Scientist: The target is the FAD-binding FR-type domain of NADH-cytochrome b5 reductase 1 from Saccharomyces cerevisiae: NDFQSFPLVEKTILTHNTSMYKFGLPHADDVLGLPIGQHIVIKANINGKDITRSYTPTSLDGDTKGNFELLVKSYPTGNVSKMIGELKIGDSIQIKGPRGNYHYE

The starting minibinder is: GPDRLPENAEGVNGVYARAIYREKQFIRAGLIFTEAQLDRRLAPLFESEPERVVEVLRERLRRIYRRLLAQ

Structure prediction before any mutation:
């Protein structure tokens, strides 16, 4: 239920509409704590309305500390993906997670 | 887990998420593939994407697969 903000710290352009985005965690040894097969929820305020979308990071906790990575293709009719594509270094996103698409056991 | 994936995931990231879910289910069922077999099985999922994007996604999915097998 609680969204937290994390700043964009690196953007690597792959194509005109697809990039890898790295977002910073508070401390260099932090990890997201995201089990494989689960995802995070990203919230964007678009035209005064909060819109959420699920994203699965391309980074793994065991390989990556202090940040997490998303591969995002920005679509002309997209909401959250378009917002992500417009971020500048230092801008933040709001995320909540980890989340499964099913009940946890 | 459930057979349903995040409905509101966007585009290629949603395809990536579905690939992870599917391979995790195969491993749970005892179906283990070599990395070459994995690459061939994954190729159709991303055939509409530029080569540079596909190369990154394949590399990330191989890392995930190795991690799933090690669990």
């Amino acid at each position: 239920n609680d969204f937290q903000s994390f700043p964009l710290v690196e953007k690597t352009i792959l194509t005109h509409n697809t990039s890898m985005y790295k977002f910073g965690l508070p401390h260099a040894d932090d990890v997201l704590g995201l089990p494989i097969g689960q995802h995070i929820v990203i919230k964007a305020n678009i035209n005064g309305k909060d819109i959420t979308r699920s994203y699965t990071p391309t980074s793994l906790d065991g390989d990556t500390k202090g940040n997490f990575e998303l591969l995002v293709k920005s679509y002309p009719t997209g909401n959250v993906s378009k917002m992500i594509g417009e971020l500048k270094i230092g801008d933040s996103i709001q995320i909540k997670g980890p989340r499964g698409n099913y009940h946890y056991e | 887990g459930p057979d349903r994936l995040p409905e509101n995931a966007e585009g290629v990231n949603g395809v990536y998420a579905r690939a992870i879910y599917r391979e995790k289910q195969f491993i749970r069922a005892g179906l283990i593939f070599t990395e070459a077999q994995l690459d061939r099985r994954l190729a159709p999922l991303f055939e509409s994407e530029p080569e540079r994007v596909v190369e990154v996604l394949r590399e990330r999915l191989r890392r995930i697969y190795r991690r799933l097998l090690a669990q």

All structures and binding effects here are predictions rather than measurements.

The binder's Val53 sits against target Leu14, Thr18 and Leu71, and its Val56 against Leu14, Met20 and Leu71. What happens to binding with V53L+V56R?

Colleague: It likely falls sharply. Leu53 loses target Leu14, while Arg56 keeps only that contact. This largely nonpolar patch may resist extra bulk or charge, though either swap could be responsible.

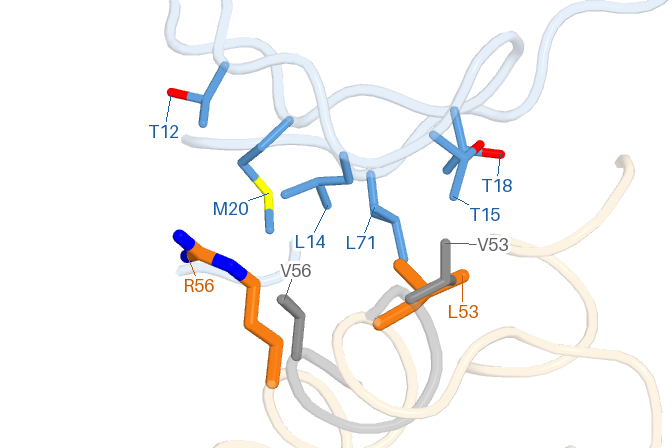
V53L+V56R beside target Leu14, Thr18, Met20 and Leu71, with old side chains gray, new ones orange and target residues blue. Throughout, dashed lines are the polar contacts of just the one model drawn; only those that persist from model to model count as bonds in the text.

Scientist: In the binder, Arg4 grazes target Asn101, Pro6 rests on His39, and Arg60 meets Thr58 and forms a salt bridge with Glu69. Does R4S+P6Q+R60Q gain or lose affinity against the start?

Colleague: It loses predicted affinity, and the binder shifts. Ser4 brushes target Arg53, Gln6 finds no lasting partner, and Gln60 hydrogen-bonds to the Thr58 backbone. Losing the charge pair or the proline contact may explain it.

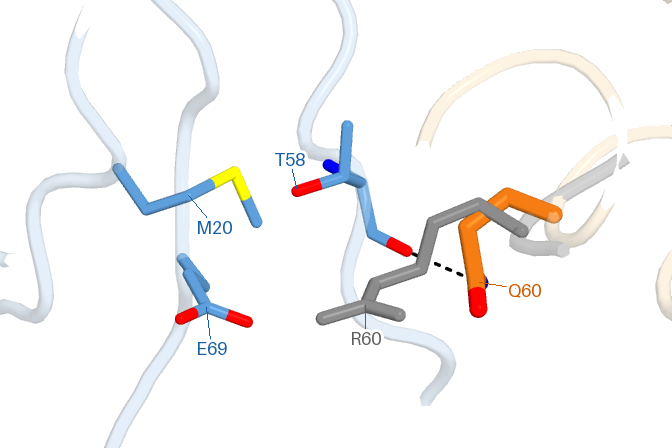
R60Q beside target Met20, Thr58 and Glu69.

Scientist: Binder Gly11 just reaches target Tyr75, and Leu68 leans on target Ile36. Does G11V+L68R make the binder less effective?

Colleague: Yes, much less in the prediction, which finds no reliable binding position. Valine may strain a loop that suits glycine, or arginine may be a poor partner for isoleucine.

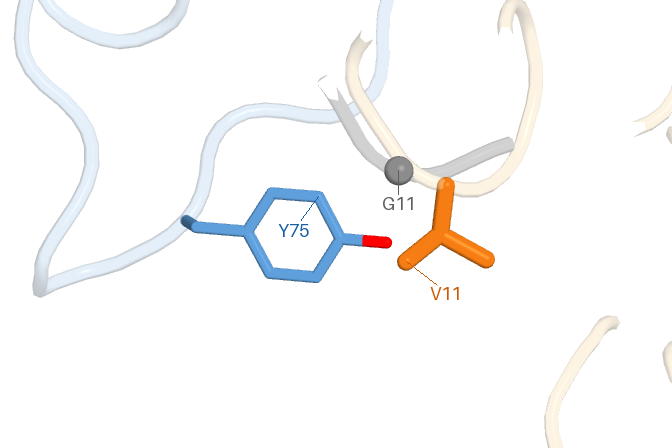
G11V beside target Tyr75.

Scientist: V53Y+R67Q changes binder Val53, on the target's Leu14 patch, and Arg67, which touches target Ile36 and Leu60 and pairs with Asp63. Is this a poorer binder than the start?

Colleague: Yes, it is predicted to be far poorer, with its placement too uncertain to read contacts. Tyrosine might crowd the valine's site, but its effect isn't isolated.

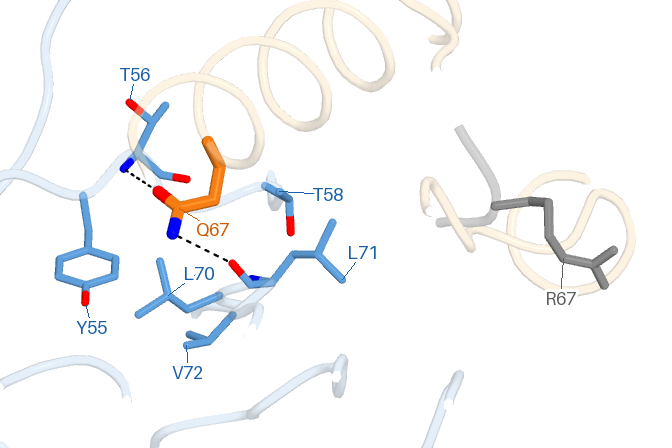
R67Q with the earlier binder superimposed, near target Tyr55, Thr56, Thr58 and Leu71.

Scientist: Binder Asn8 skims target Thr52, Arg53 and Ser54, while Leu68 contacts target Ile36. Can I order N8T+L68F without worrying about losing binding?

Colleague: No, binding likely drops. Thr8 meets target His39 and Ser54 and hydrogen-bonds to Thr56, and Phe68 stays on Ile36. But the binder moves, losing hydrogen bonds to target Tyr75, Pro57 and Ile36, which may outweigh the gains.

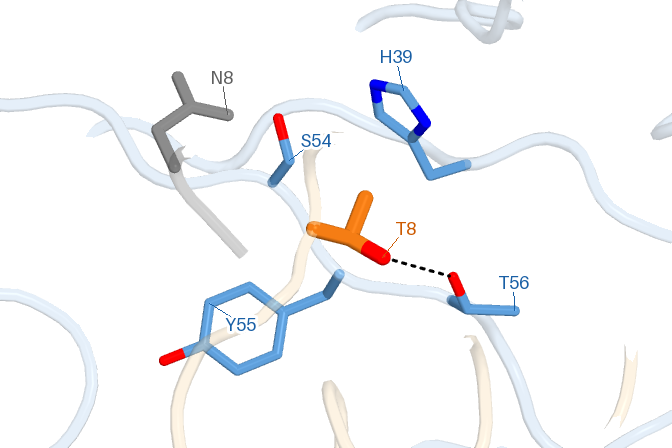
N8T with the earlier binder superimposed, near target His39, Ser54 and Thr56.

Scientist: Binder Lys24 hydrogen-bonds to the target's Ile36 backbone, and Arg52 lies against target Leu14. Does K24V+R52N give better affinity than the start?

Colleague: No, poorer computed affinity. In a shifted arrangement, the Val24 backbone bonds to target Tyr102, and Asn52 to the Leu14 backbone. Valine's side chain cannot replace lysine's hydrogen bond, and binder Glu10 loses its salt bridge to target Arg53; both may contribute.

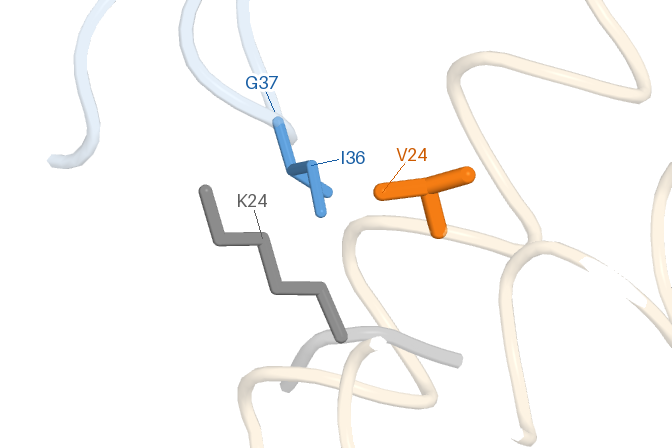
K24V with the earlier binder superimposed, near target Ile36 and Gly37.

Scientist: Binder Asn8 only brushes target Thr52 through Ser54, as Ile20 does target Ile36, Gly37 and Thr56. What happens to binding with N8D+I20V?

Colleague: It likely goes up, and this becomes the working design. Asp8 settles against target Arg53 and Ser54, hydrogen-bonding to the serine's backbone and side chain, while Val20 stays peripheral. Binder Val12 gains target Leu71 and Lys73, though Tyr16 loses its bond to target Pro57. An acid beside arginine plausibly anchors the loop, but the swaps share the credit.

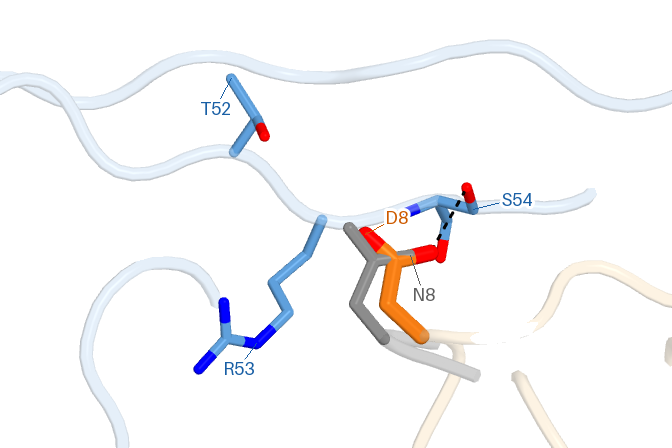
N8D beside target Thr52, Arg53 and Ser54.

Scientist: Binder Tyr16 lies on target Thr56 and Thr58, and Arg60 touches Thr58 and pairs with Glu69. Does Y16F+R60K gain or lose affinity against the working design?

Colleague: It is predicted to lose affinity. Both new residues keep those contacts. Binder Ile64 leaves target Ile36, while binder Arg63 gains a salt bridge to target Asp63. The contacts don't clearly explain the drop.

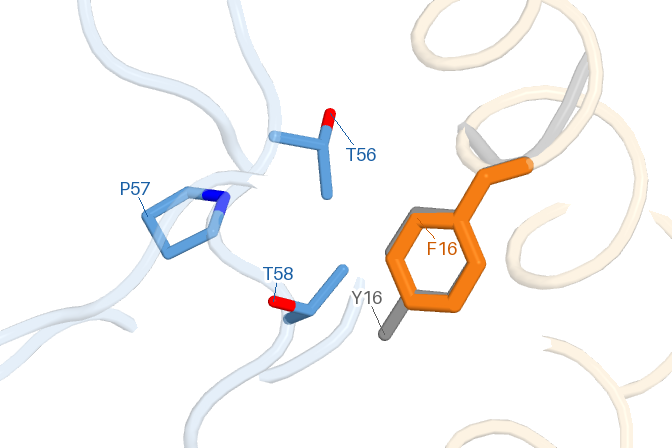
Y16F beside target Thr56, Pro57 and Thr58.

Scientist: The binder's Gly1 backbone bonds to target Gln38, and its Val56 rests on Leu14 and Met20. Does G1L+V56M render it less effective?

Colleague: Yes, the modelled loss is large, and no dependable bound arrangement emerges. A longer side chain at 56 again accompanies a steep drop, suggesting limited room, although G1L may contribute.

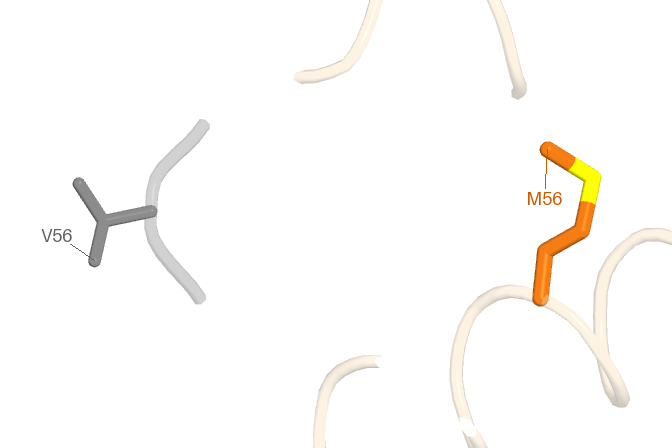
V56M with the earlier binder superimposed and no target residue close enough to draw.

Scientist: Binder Asp3 touches target Gly37, and Ile64 touches target Ile36 and Leu60. Binder Asn13 sits on target Tyr55, hydrogen-bonding to the Thr56 and Leu71 backbones. Is D3S+N13Y+I64F a poorer binder?

Colleague: Yes, it is expected to be much poorer, and it cannot be placed with confidence. Tyrosine probably cannot reproduce asparagine's compact bonding, though the other swaps could matter too.

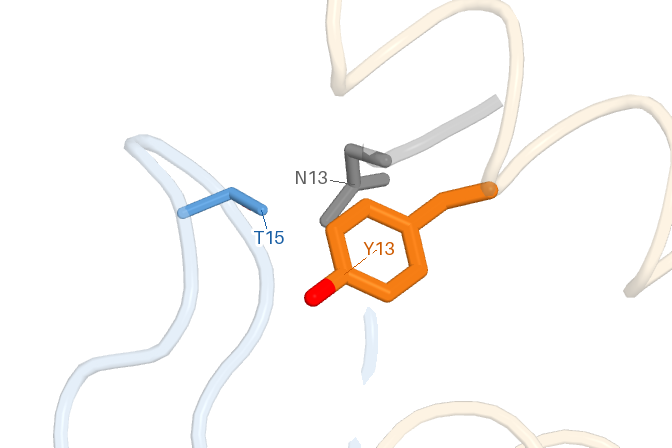
N13Y with the earlier binder superimposed, near target Thr15.

Scientist: Binder Tyr16 covers target Thr56 and Thr58, and Pro50 meets target Thr15. Binder Arg67 contacts target Ile36 and Leu60 and pairs with Asp63. Can I order Y16F+P50E+R67E without risking binding?

Colleague: Yes, predicted binding improves slightly, making this the working design. All three keep their packing partners. Glu67 gives up the salt bridge, but binder Arg63 now pairs with target Asp63 and touches Leu60, which may compensate.

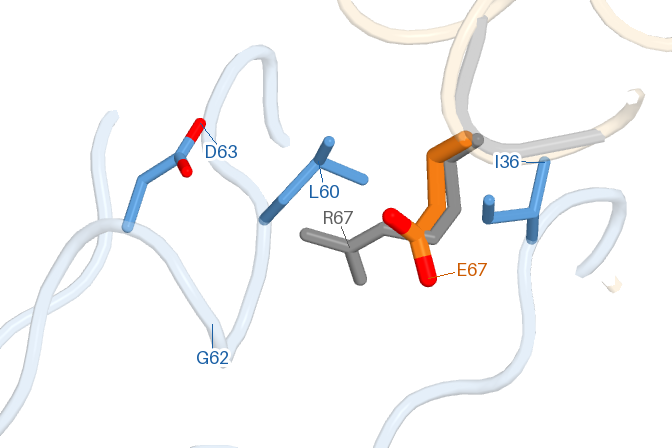
R67E beside target Ile36, Leu60 and Asp63.

Scientist: Binder Arg4 grazes target Gly37 and His39, Asp8 holds target Arg53 and Ser54, and Asn13 bonds to the target's Thr56 and Leu71 backbones. Does R4P+D8N+N13Q give better affinity?

Colleague: No, computed affinity is about equal, so the working design stays. Pro4 meets target Gly100, and Asn8 contacts Arg53 without the serine bonds. Gln13 lies along target Tyr55, Val72 and Lys73, bonding to the Lys73 backbone. The new contacts may offset those lost.

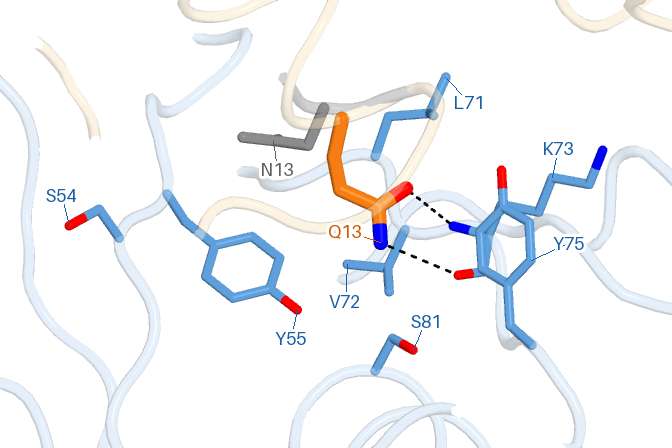
N13Q beside target Tyr55, Leu71, Val72 and Lys73.

Scientist: Binder Arg4 still skims target Gly37 and His39, and Arg60 engages target Thr58 and Glu69. What happens to binding with R4E+R60K?

Colleague: It likely rises slightly, and both swaps join the working design. The Glu4 backbone bonds to target Tyr102, and Lys60 preserves the packing and salt bridge. R60K also appeared in a losing design, so lysine isn't necessarily superior.

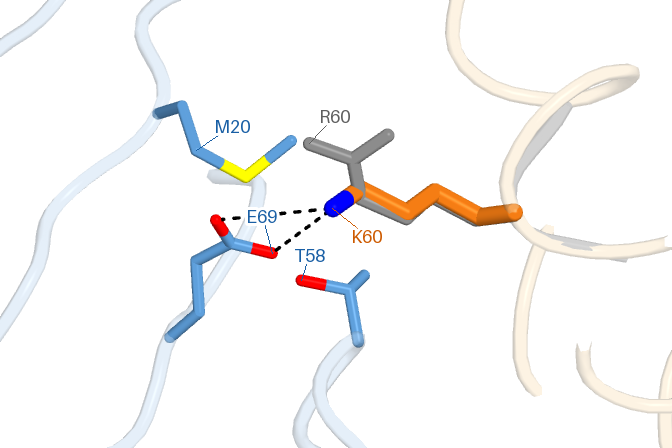
R60K beside target Met20, Thr58 and Glu69.

Scientist: Binder Ser48 and Glu59 have no consistent target partners. Does S48G+E59S gain or lose affinity?

Colleague: Neither; predicted affinity is essentially conserved, and the swaps aren't kept. Gly48 and Ser59 also stay off the target, probably explaining the tolerance.

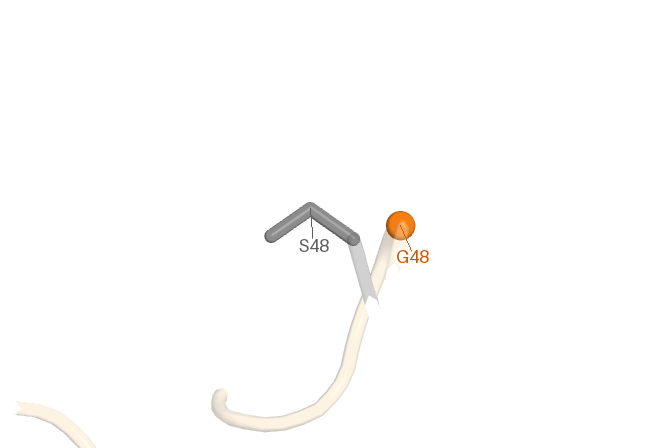
S48G, with no target residue near enough to show.

Scientist: Binder Arg22, like Glu59, lacks a lasting target contact. Does R22Y+E59S make the binder less effective?

Colleague: No, it is modelled as about equally effective, so the working design stands. Neither replacement engages the target, and new backbone bonds from the binder's N-terminus to target Tyr102 and Tyr104 bring no evident benefit.

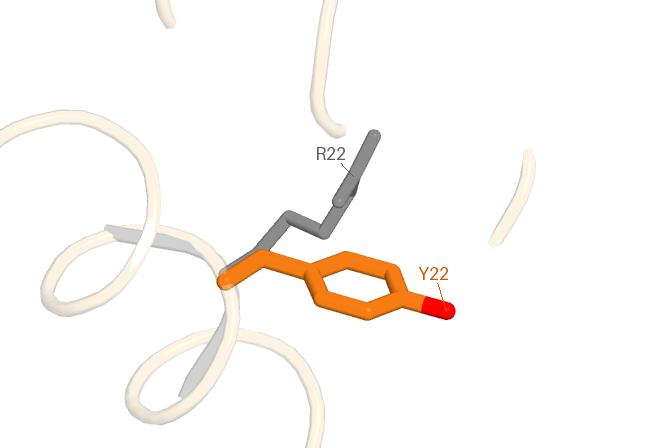
R22Y, with no target residue within drawing range.

Scientist: Binder Glu47 and Leu61 don't reliably touch the target either. Is E47A+L61I a poorer binder?

Colleague: No, it is predicted to be roughly equivalent, and isn't carried forward. Ala47 and Ile61 remain outside the interface, where modest changes plausibly matter little.

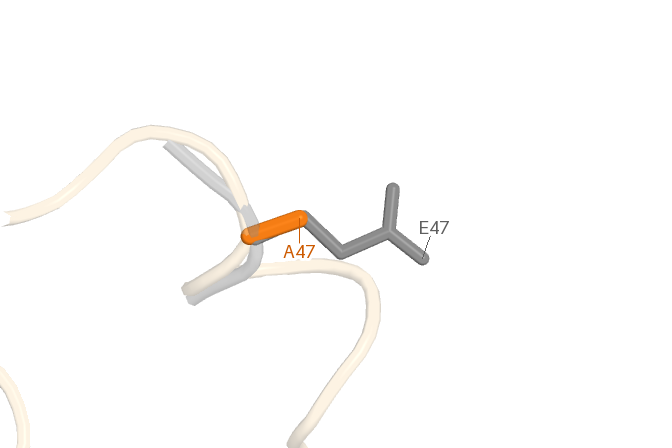
E47A, with no target residue close enough to appear.

Scientist: Binder Glu55 and Glu59 lie on the third helix without stable target contacts. Can I order E55R+E59S without fear of losing binding?

Colleague: No, predicted binding probably drops, so the working design stays. Neither new residue holds the target, and the contacts offer no clear cause. E59S was tolerated twice, which tentatively points to E55R.

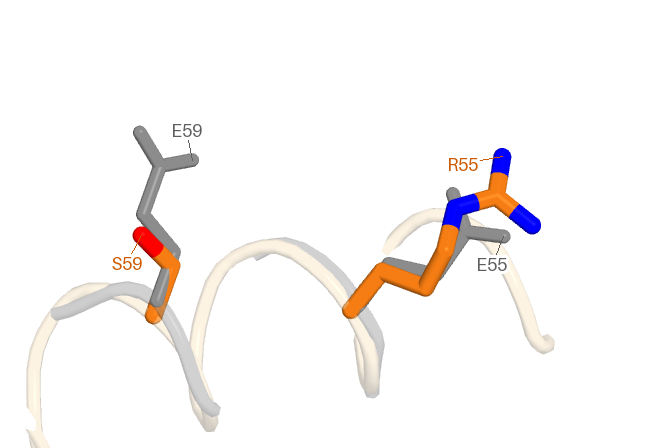
E55R+E59S, with no target residue near enough to draw.

Scientist: Binder Lys60 meets target Thr58 and pairs with Glu69, while Ile64 rests on target Leu60. Does K60R+I64T give better affinity?

Colleague: No, expected affinity is about equal, and neither swap is kept. Arg60 retains its partners and adds target Met20. Thr64 stays on target Leu60, but binder Arg63 and Glu67 leave it, so gains and losses may cancel.

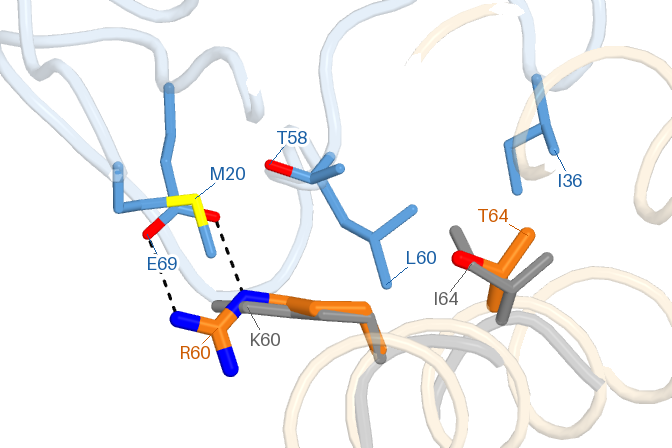
K60R+I64T beside target Met20, Thr58, Leu60 and Glu69.

Scientist: Which design is best overall?

Colleague: The one carrying R4E+N8D+Y16F+I20V+P50E+R60K+R67E, predicted to bind far better than the start, with a confidently modelled interface: GPDELPEDAEGVNGVFARAVYREKQFIRAGLIFTEAQLDRRLAPLFESEEERVVEVLREKLRRIYRELLAQ

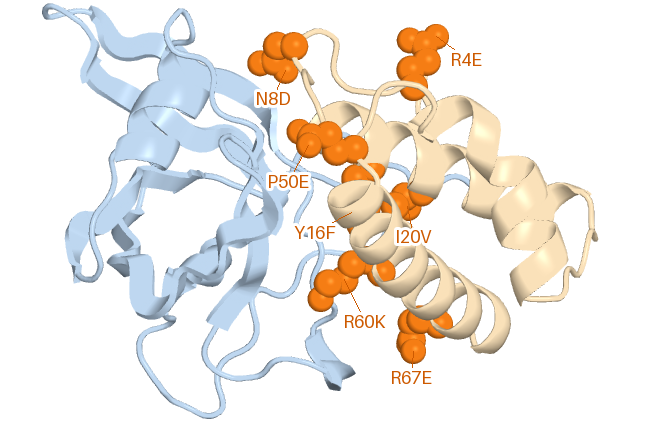
The final complex, with the target pale blue, the binder pale orange and side chains that differ from the start as orange spheres.

Scientist: What does this target want from a binder?

Colleague: The predictions favor compact nonpolar side chains against the target's strands: binder Val12, Val53, Val56 and Leu57 cover target Leu14, Thr18 and Leu71. An aromatic ring at binder position 16 covers target Thr56 and Thr58, while binder positions 64, 67 and 68 cover target Ile36 and Leu60.

They also favor polar anchors: a small hydrogen-bonding residue such as aspartate at binder position 8, beside target Arg53 and Ser54, and an amide at 13 and lysine at 24 to reach the target backbone. Positive charges at binder positions 60 and 63 meet target Glu69 and Asp63, and binder Glu10 and Glu49 meet target Arg53 and Lys73.

Because the swaps came in groups, individual blame is an inference. Still, the predictions argue against enlarging binder positions 11, 53, 56 or 68, putting a bulky ring at 13, or removing the positive side chain at 24 or 60.